Interface mutations in a minibinder against a DeoR family regulator

The target is a DeoR family transcriptional regulator from Enterobacteriaceae, and the sequence used here may represent a single domain. The binding site combines a stretch of strand rich in aromatic residues with neighboring helices and loops that supply both nonpolar and charged side chains.

Target sequence: MLKTHFDVIHQAVSNQQVLQLHYQDESGQVTWREVLPLGLFFWGERWLLVAWCELRNDYRNFRLDRCLEVSATERRFSECADRSLSDFLRKVRCEVREK

Starting design, a 65-residue minibinder: PSEFESEEKLMKLAEKIFLEILEKHGGEPEKVLEELIRRHSRVSKYAFYAAKRYFKERGIKIFKQ

Predicted structure:
């Protein structure tokens, strides 16, 4: 299950495909959302998907082990200056420095 | 890598990859992490462990925790 989700997400990152996620958050709430996958990283003992979340209109990190279902859609996207992996990393580092 | 490759060999390869990326970017944390993330599934979790350890030893925080 987790390995299959990894492969689907990895392929979507490479192909710049919008993903549909069935996701259970920390509170146990389950939602469906479409996200623009920017990359995968391992941090805090978890694989994480960094993505632009269209529902939130913001960047989010999603735990792969909390993804109930993952599927690539037919929609594609392109990174731009204010919606990119580089922009995400700059912003989160800037936020940490200010606090 | 084969599924029977020893964990020690994977850790050594991951450390080598991390050190190459680190040197390439002059130790800049965001650039190092960006390249690790963009290397897709080729980068093992051990490269991220090496990055986390390196940043922790230097007091570098990327994420809030």

The starting binder lays helix 2 against target L85 and L89, and helix 3 against target F41, F42 and W43. The loop between these helices meets target H10, while the C-terminal tail reaches target F88, V92 and R93. All structures and binding outcomes described here are computed, and none has been measured. Mutations always refer to the binder, and each mutant is made from and compared with the current lead, initially the starting design.

1. E30→D/H40→I/Y49→K is strongly disfavored by the calculation. In the current lead, E30 of helix 2 forms a salt bridge with target R93, loop residue H40 rests against target H10, and Y49 of helix 3 touches target F42 and hydrogen-bonds to target E45. The mutant cannot be placed reliably on the target, so its contacts are unknown and the loss cannot be assigned to any one mutation.

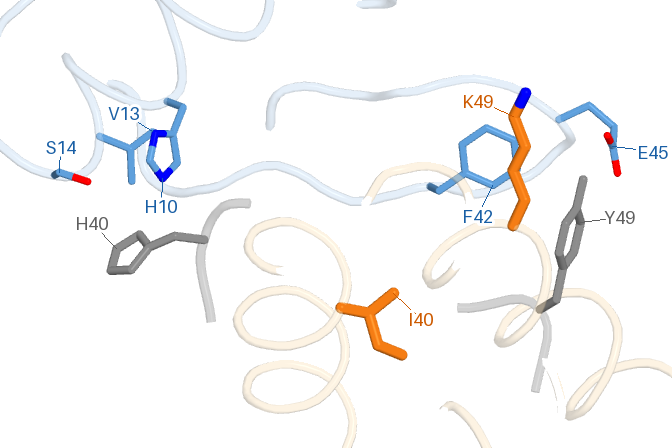
H40→I and Y49→K overlaid on the lead's pose near target H10, F42 and E45, with old side chains gray, new ones orange and target residues blue. In every panel, a dashed line is a polar contact in that particular model; a bond that most other predictions lack is treated as absent in the text.

2. E30→N/S41→K/Y49→W is expected to be a much weaker binder. Asparagine removes the charge that pairs with target R93, lysine replaces a small loop serine hydrogen-bonded to target H10, and tryptophan lacks the tyrosine hydroxyl available to target E45. Any of these could matter, but no dependable bound structure emerges to distinguish them.

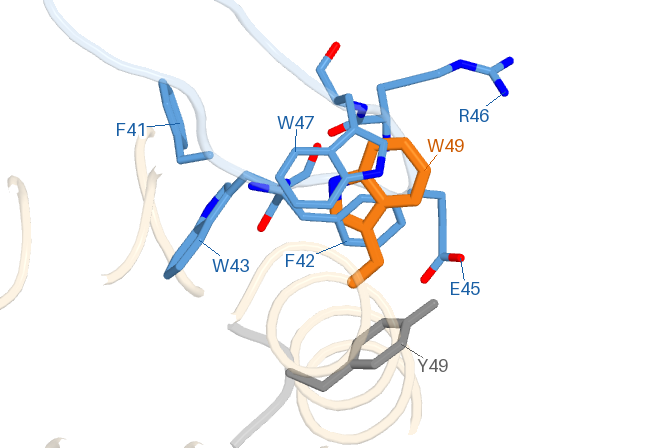
Y49→W superimposed on the lead's pose beside target F42, E45 and W47.

3. R38→K alone is predicted to weaken binding greatly. Binder R38, in helix 2, forms a salt bridge with target E79 and lies against target L85, whereas the mutant's position is uncertain. Since lysine keeps the positive charge, the reach or the broad, flat guanidinium group of arginine probably matters here.

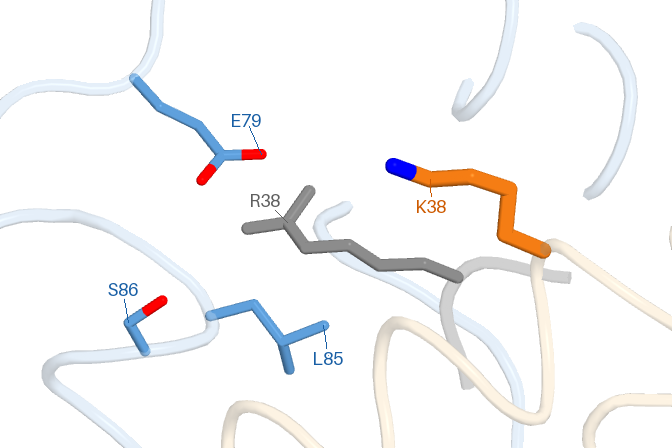
R38→K laid onto the lead's pose, with target E79, L85 and S86.

4. With E30→Q/I37→V/A51→W, predicted binding is sharply reduced. Binder I37, in helix 2, sits among target G39, F41, L85 and L89, and valine would fill less of that space. Glutamine removes the charge facing target R93, and tryptophan adds bulk at a helix 3 position with no persistent target contact. The complex is too uncertain to show which change is costly.

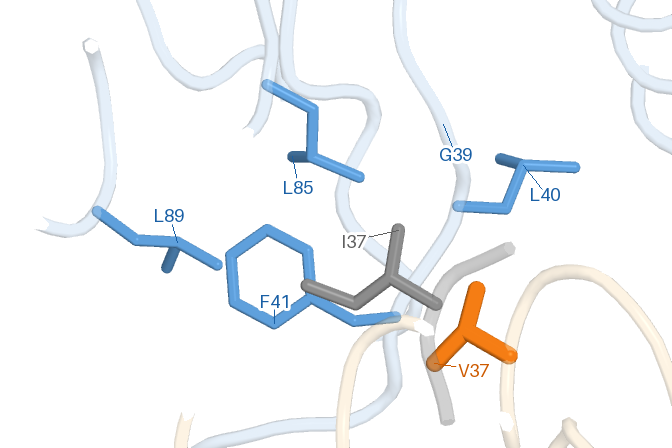
I37→V overlaid on the lead's pose among target G39, F41, L85 and L89.

5. The calculation heavily disfavors E30→Y/K61→Y/I62→K. All three original residues engage target R93: E30 by a salt bridge, K61 by a backbone hydrogen bond and I62 by packing. The mutant has no well-defined placement. Removing an acid while putting lysine beside that arginine may make the local charge balance unfavorable.

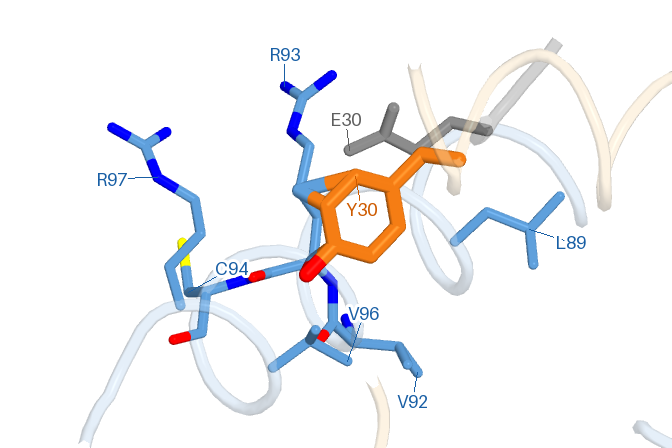
E30→Y with target L89, V92, R93 and V96.

6. I37→L/F48→G/F55→L is predicted to weaken binding severely. In helix 3 of the current lead, F48 lies against target F41, F42 and W47, and F55 against target W43. The mutant loses both rings, gains a glycine that could destabilize the helix, and alters the branching at position 37. Lost aromatic packing is a plausible cause, although there is no trustworthy model of the complex to confirm it.

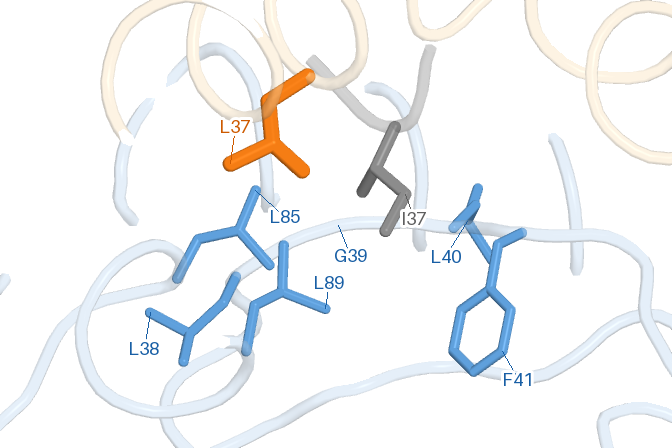
I37→L placed on the lead's pose near target G39, F41, L85 and L89.

7. For L33→I/K45→S/Y49→N, predicted binding is greatly reduced. Binder L33 in helix 2 contacts target L89, while binder K45 and Y49 in helix 3 both cover target F42. The mutant's binding mode is unresolved. Serine and asparagine may be too short to cover that ring, and β-branched isoleucine generally suits a helix less well than leucine.

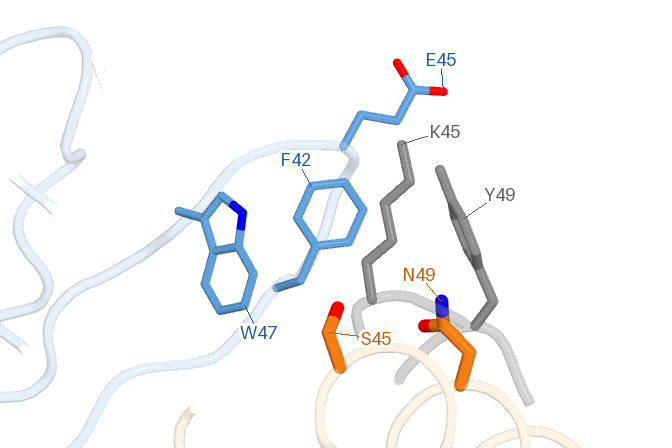
K45→S and Y49→N with target F42, E45 and W47.

8. The single mutant S41→I is expected to be a far weaker binder. The loop serine touches target H10 and hydrogen-bonds to it, whereas the mutant finds no convincing position on the target. Isoleucine is larger and has no hydroxyl, which suggests that this loop position needs a small or polar residue.

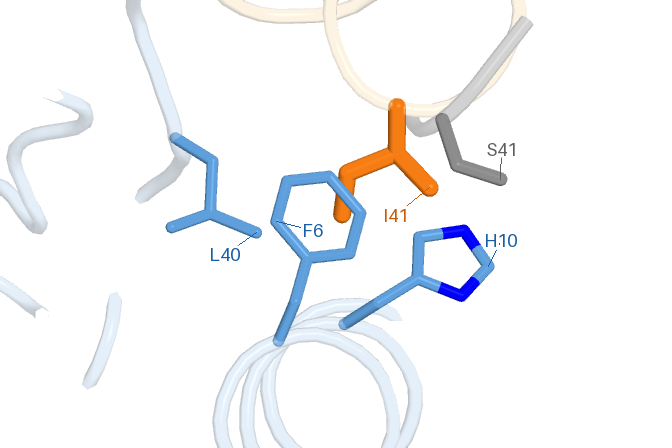
S41→I superimposed on the lead's pose near target F6, H10 and L40.

9. I37→F/Y49→N/K52→A is disfavored by a wide margin in the calculation. A rigid phenyl ring may fit poorly where isoleucine sits between target F41, L85 and L89. The other mutations shorten helix 3 side chains that lean on target F42 and W43. Without a reliable bound structure, crowding and lost packing remain equally possible.

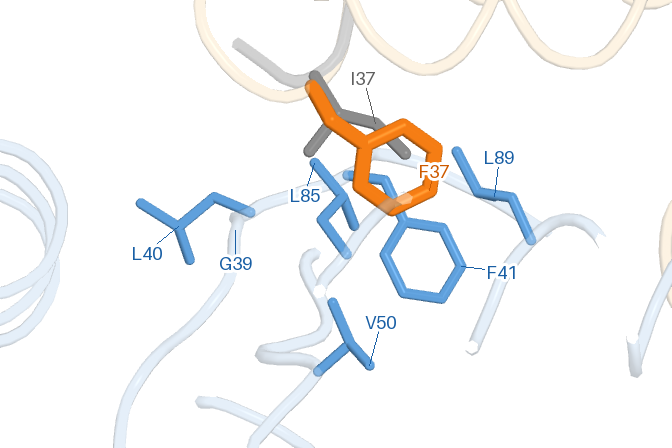
I37→F among target F41, V50, L85 and L89.

10. Predicted binding is much reduced by E30→R/L33→M/K64→S. Arginine reverses the charge opposite target R93 and could turn attraction into repulsion. However, methionine also reshapes a contact with target L89, and serine replaces a tail lysine lying against target E95 and near the like charge of target K99. The mutant's contacts cannot be established, and the starting design remains the current lead.

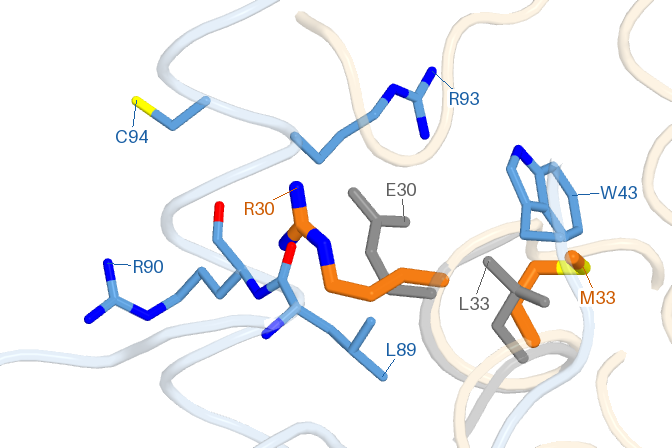
E30→R and L33→M laid onto the lead's pose, with target W43, L89 and R93.

11. I37→M/R42→P/Y49→K is favored by the calculation. Binder M37 keeps the contacts with target F41, L85 and L89, and its backbone hydrogen-bonds to that of target L40. Binder K49 still lies along target F42 but now forms a salt bridge with target E45, a good match for lysine's nonpolar stem and charged tip. Binder position 42 has no lasting target contact before or after, although proline may stiffen the loop. Elsewhere, binder F48 gains contact with target W43, binder E34 loses its hydrogen bond to target S86, and binder S41 no longer rests against target H10. The individual contributions cannot be separated, and all three mutations are carried forward in the current lead.

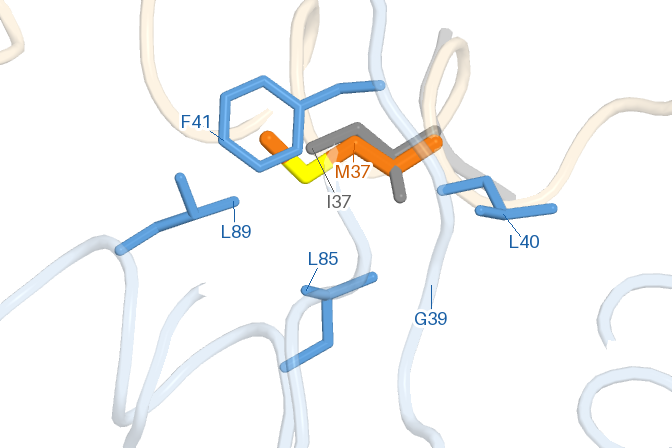
I37→M with target G39, L40, F41, L85 and L89.

12. F48→M is predicted to weaken binding substantially. In the current lead, F48 nestles among target F41, F42, W43 and W47, and with methionine the binder has no clear placement. Hydrophobicity alone appears insufficient, probably because this aromatic cluster is better matched by a broad, rigid ring.

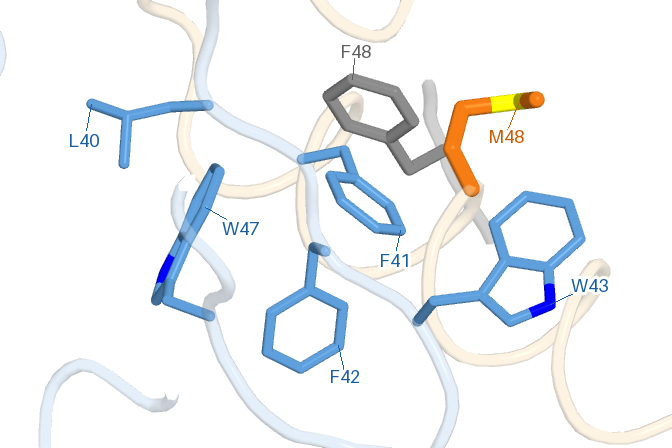
F48→M overlaid on the lead's pose among target F41, F42, W43 and W47.

13. With H40→I, predicted binding is improved. The histidine contacts only target H10, to which it hydrogen-bonds. Isoleucine gives up that bond but stays against H10 and also reaches target F6, L40 and W47, so covering this largely nonpolar patch seems worth more than the polar interaction. The mutant becomes the current lead. It shares I40 and K49 with mutant 1, whose result may therefore reflect E30→D or the absence of M37 and P42.

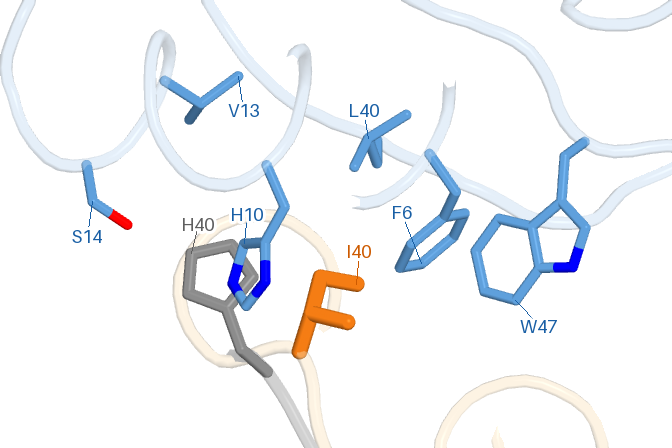
H40→I with target F6, H10, L40 and W47.

14. R38→K, now made in the current lead, is again strongly disfavored by the calculation. Lysine retains the salt bridge to target E79 and the contact with target L85, but other parts of the interface change. Binder L33 and F48 lose target W43, and binder I40 loses target W47, while binder M37 gains contacts with target L40 and V50, including a backbone hydrogen bond to the former. Arginine may help hold the binder in an orientation that engages both tryptophans.

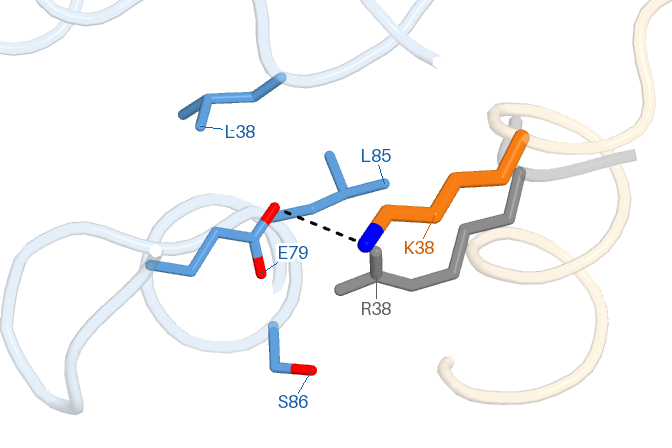
R38→K beside target L38, E79, L85 and S86.

15. K64→P leaves predicted binding essentially unchanged. The tail lysine only grazes target V96 in the current lead, and proline settles more fully against it. This peripheral contact apparently contributes little, and the mutation is not kept.

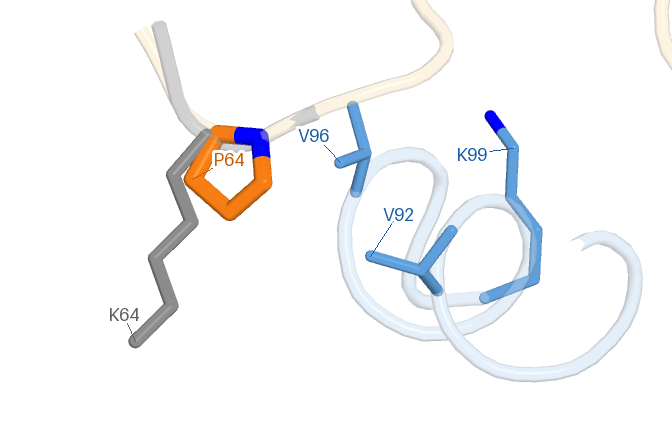
K64→P near target V92, V96 and K99.

16. R38→K/S41→I/I62→L is expected to be a much weaker binder. Its arrangement on the target is uncertain, so the fate of the contact between binder position 62 and target R93 is unknown. R38→K and S41→I are each strongly disfavored alone, and the former could suffice here. Binder S41 has no persistent target contact in the current lead, making its part less clear.

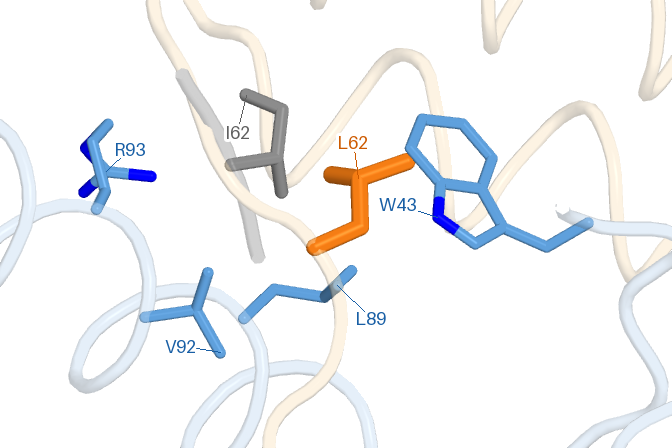
I62→L with target W43, L89, V92 and R93.

17. E30→D/E34→I/K64→P greatly reduces predicted binding. Binder D30 keeps the salt bridge to target R93 but no longer packs against it. Binder I34 touches target L85, S86 and L89 as the glutamate does, and P64 just brushes target W43 and V92. As in mutant 14, binder M37 gains target L40 and V50 while binder L33 and F48 lose target W43; binder F63 also loses target V92. Because K64→P alone is neutral, the helix 2 mutations are the likelier cause.

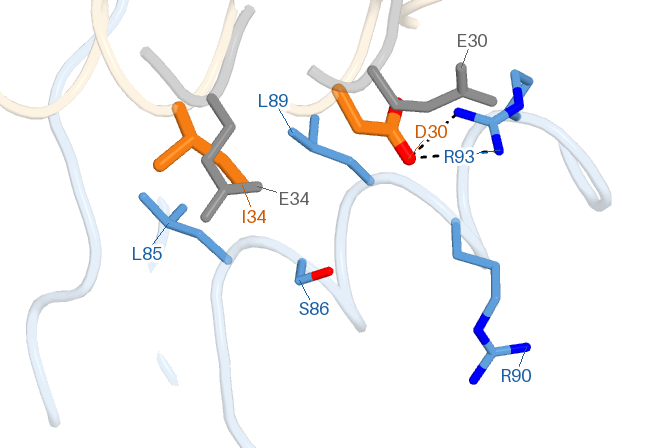
E30→D and E34→I with target L85, S86, L89 and R93.

18. E30→D/K56→E/I62→L is predicted to weaken binding. Aspartate preserves the contacts with target L89 and R93, including the salt bridge, and position 56 in helix 3 makes no regular target contact with either side chain. In the tail, L62 meets target W43 instead of R93, and binder K61 loses target V96. This rearrangement may contribute, although the shorter acid and the charge reversal cannot be excluded.

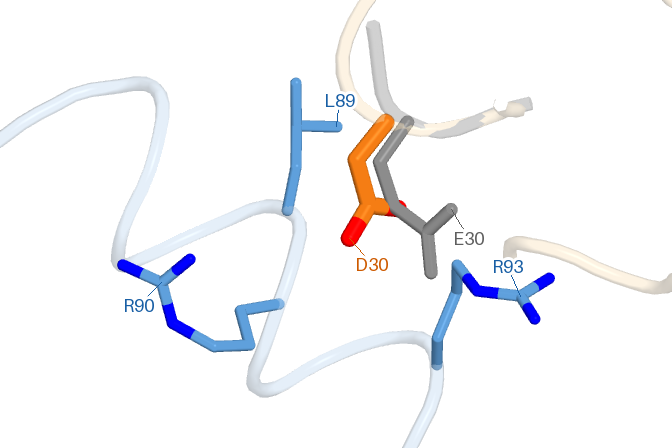
E30→D beside target L89, R90 and R93.

19. The calculation strongly disfavors R38→S/K52→V/F63→M. Binder F63 lies in a hydrophobic patch formed by target F41, W43, F88, L89 and V92, which methionine may fill less well. Serine cannot form the salt bridge to target E79, and valine has less reach than lysine toward target W43. No credible complex is obtained, so these explanations remain tentative.

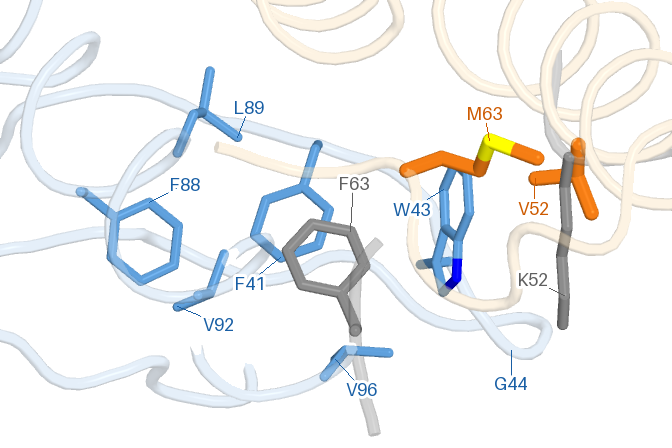
F63→M and K52→V laid onto the lead's pose near target F41, W43, F88 and V92.

The best design overall is mutant 13, which carries I37→M/H40→I/R42→P/Y49→K and is expected to be a far stronger binder than the starting design.

Final sequence: PSEFESEEKLMKLAEKIFLEILEKHGGEPEKVLEELMRRISPVSKYAFKAAKRYFKERGIKIFKQ

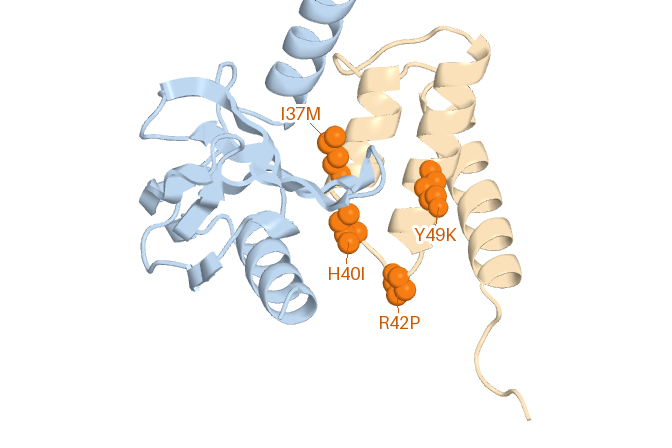
The whole final complex, with the target pale blue, the binder pale orange and side chains that differ from the start as orange spheres.

Against this target, the predictions favor a hydrophobic center bordered by matched charges. The center uses phenylalanine at binder positions 48 and 63 against the target's aromatic residues, isoleucine at 40 against target F6, L40 and W47, and L33 and M37 of helix 2 against target L89. Around it, binder E30, R38 and K49 pair with target R93, E79 and E45, respectively. Binder E34 lies against the helix bearing target L85, binder K45 and K52 cover target F42 and W43, and binder K61 and I62 hold the tail beside target R93.

Single mutations most directly support arginine at binder position 38, isoleucine at 40, phenylalanine at 48 and, in the starting design, serine at 41. M37, P42 and K49 are favored as a group, and position 64 tolerates proline. Every mutant that replaces E30 is disfavored, though always alongside other mutations. The predictions argue against a bulky residue at 41, against changes that draw binder L33 and F48 away from target W43, and against treating similar side chains as interchangeable, as with lysine for R38 or methionine for F48.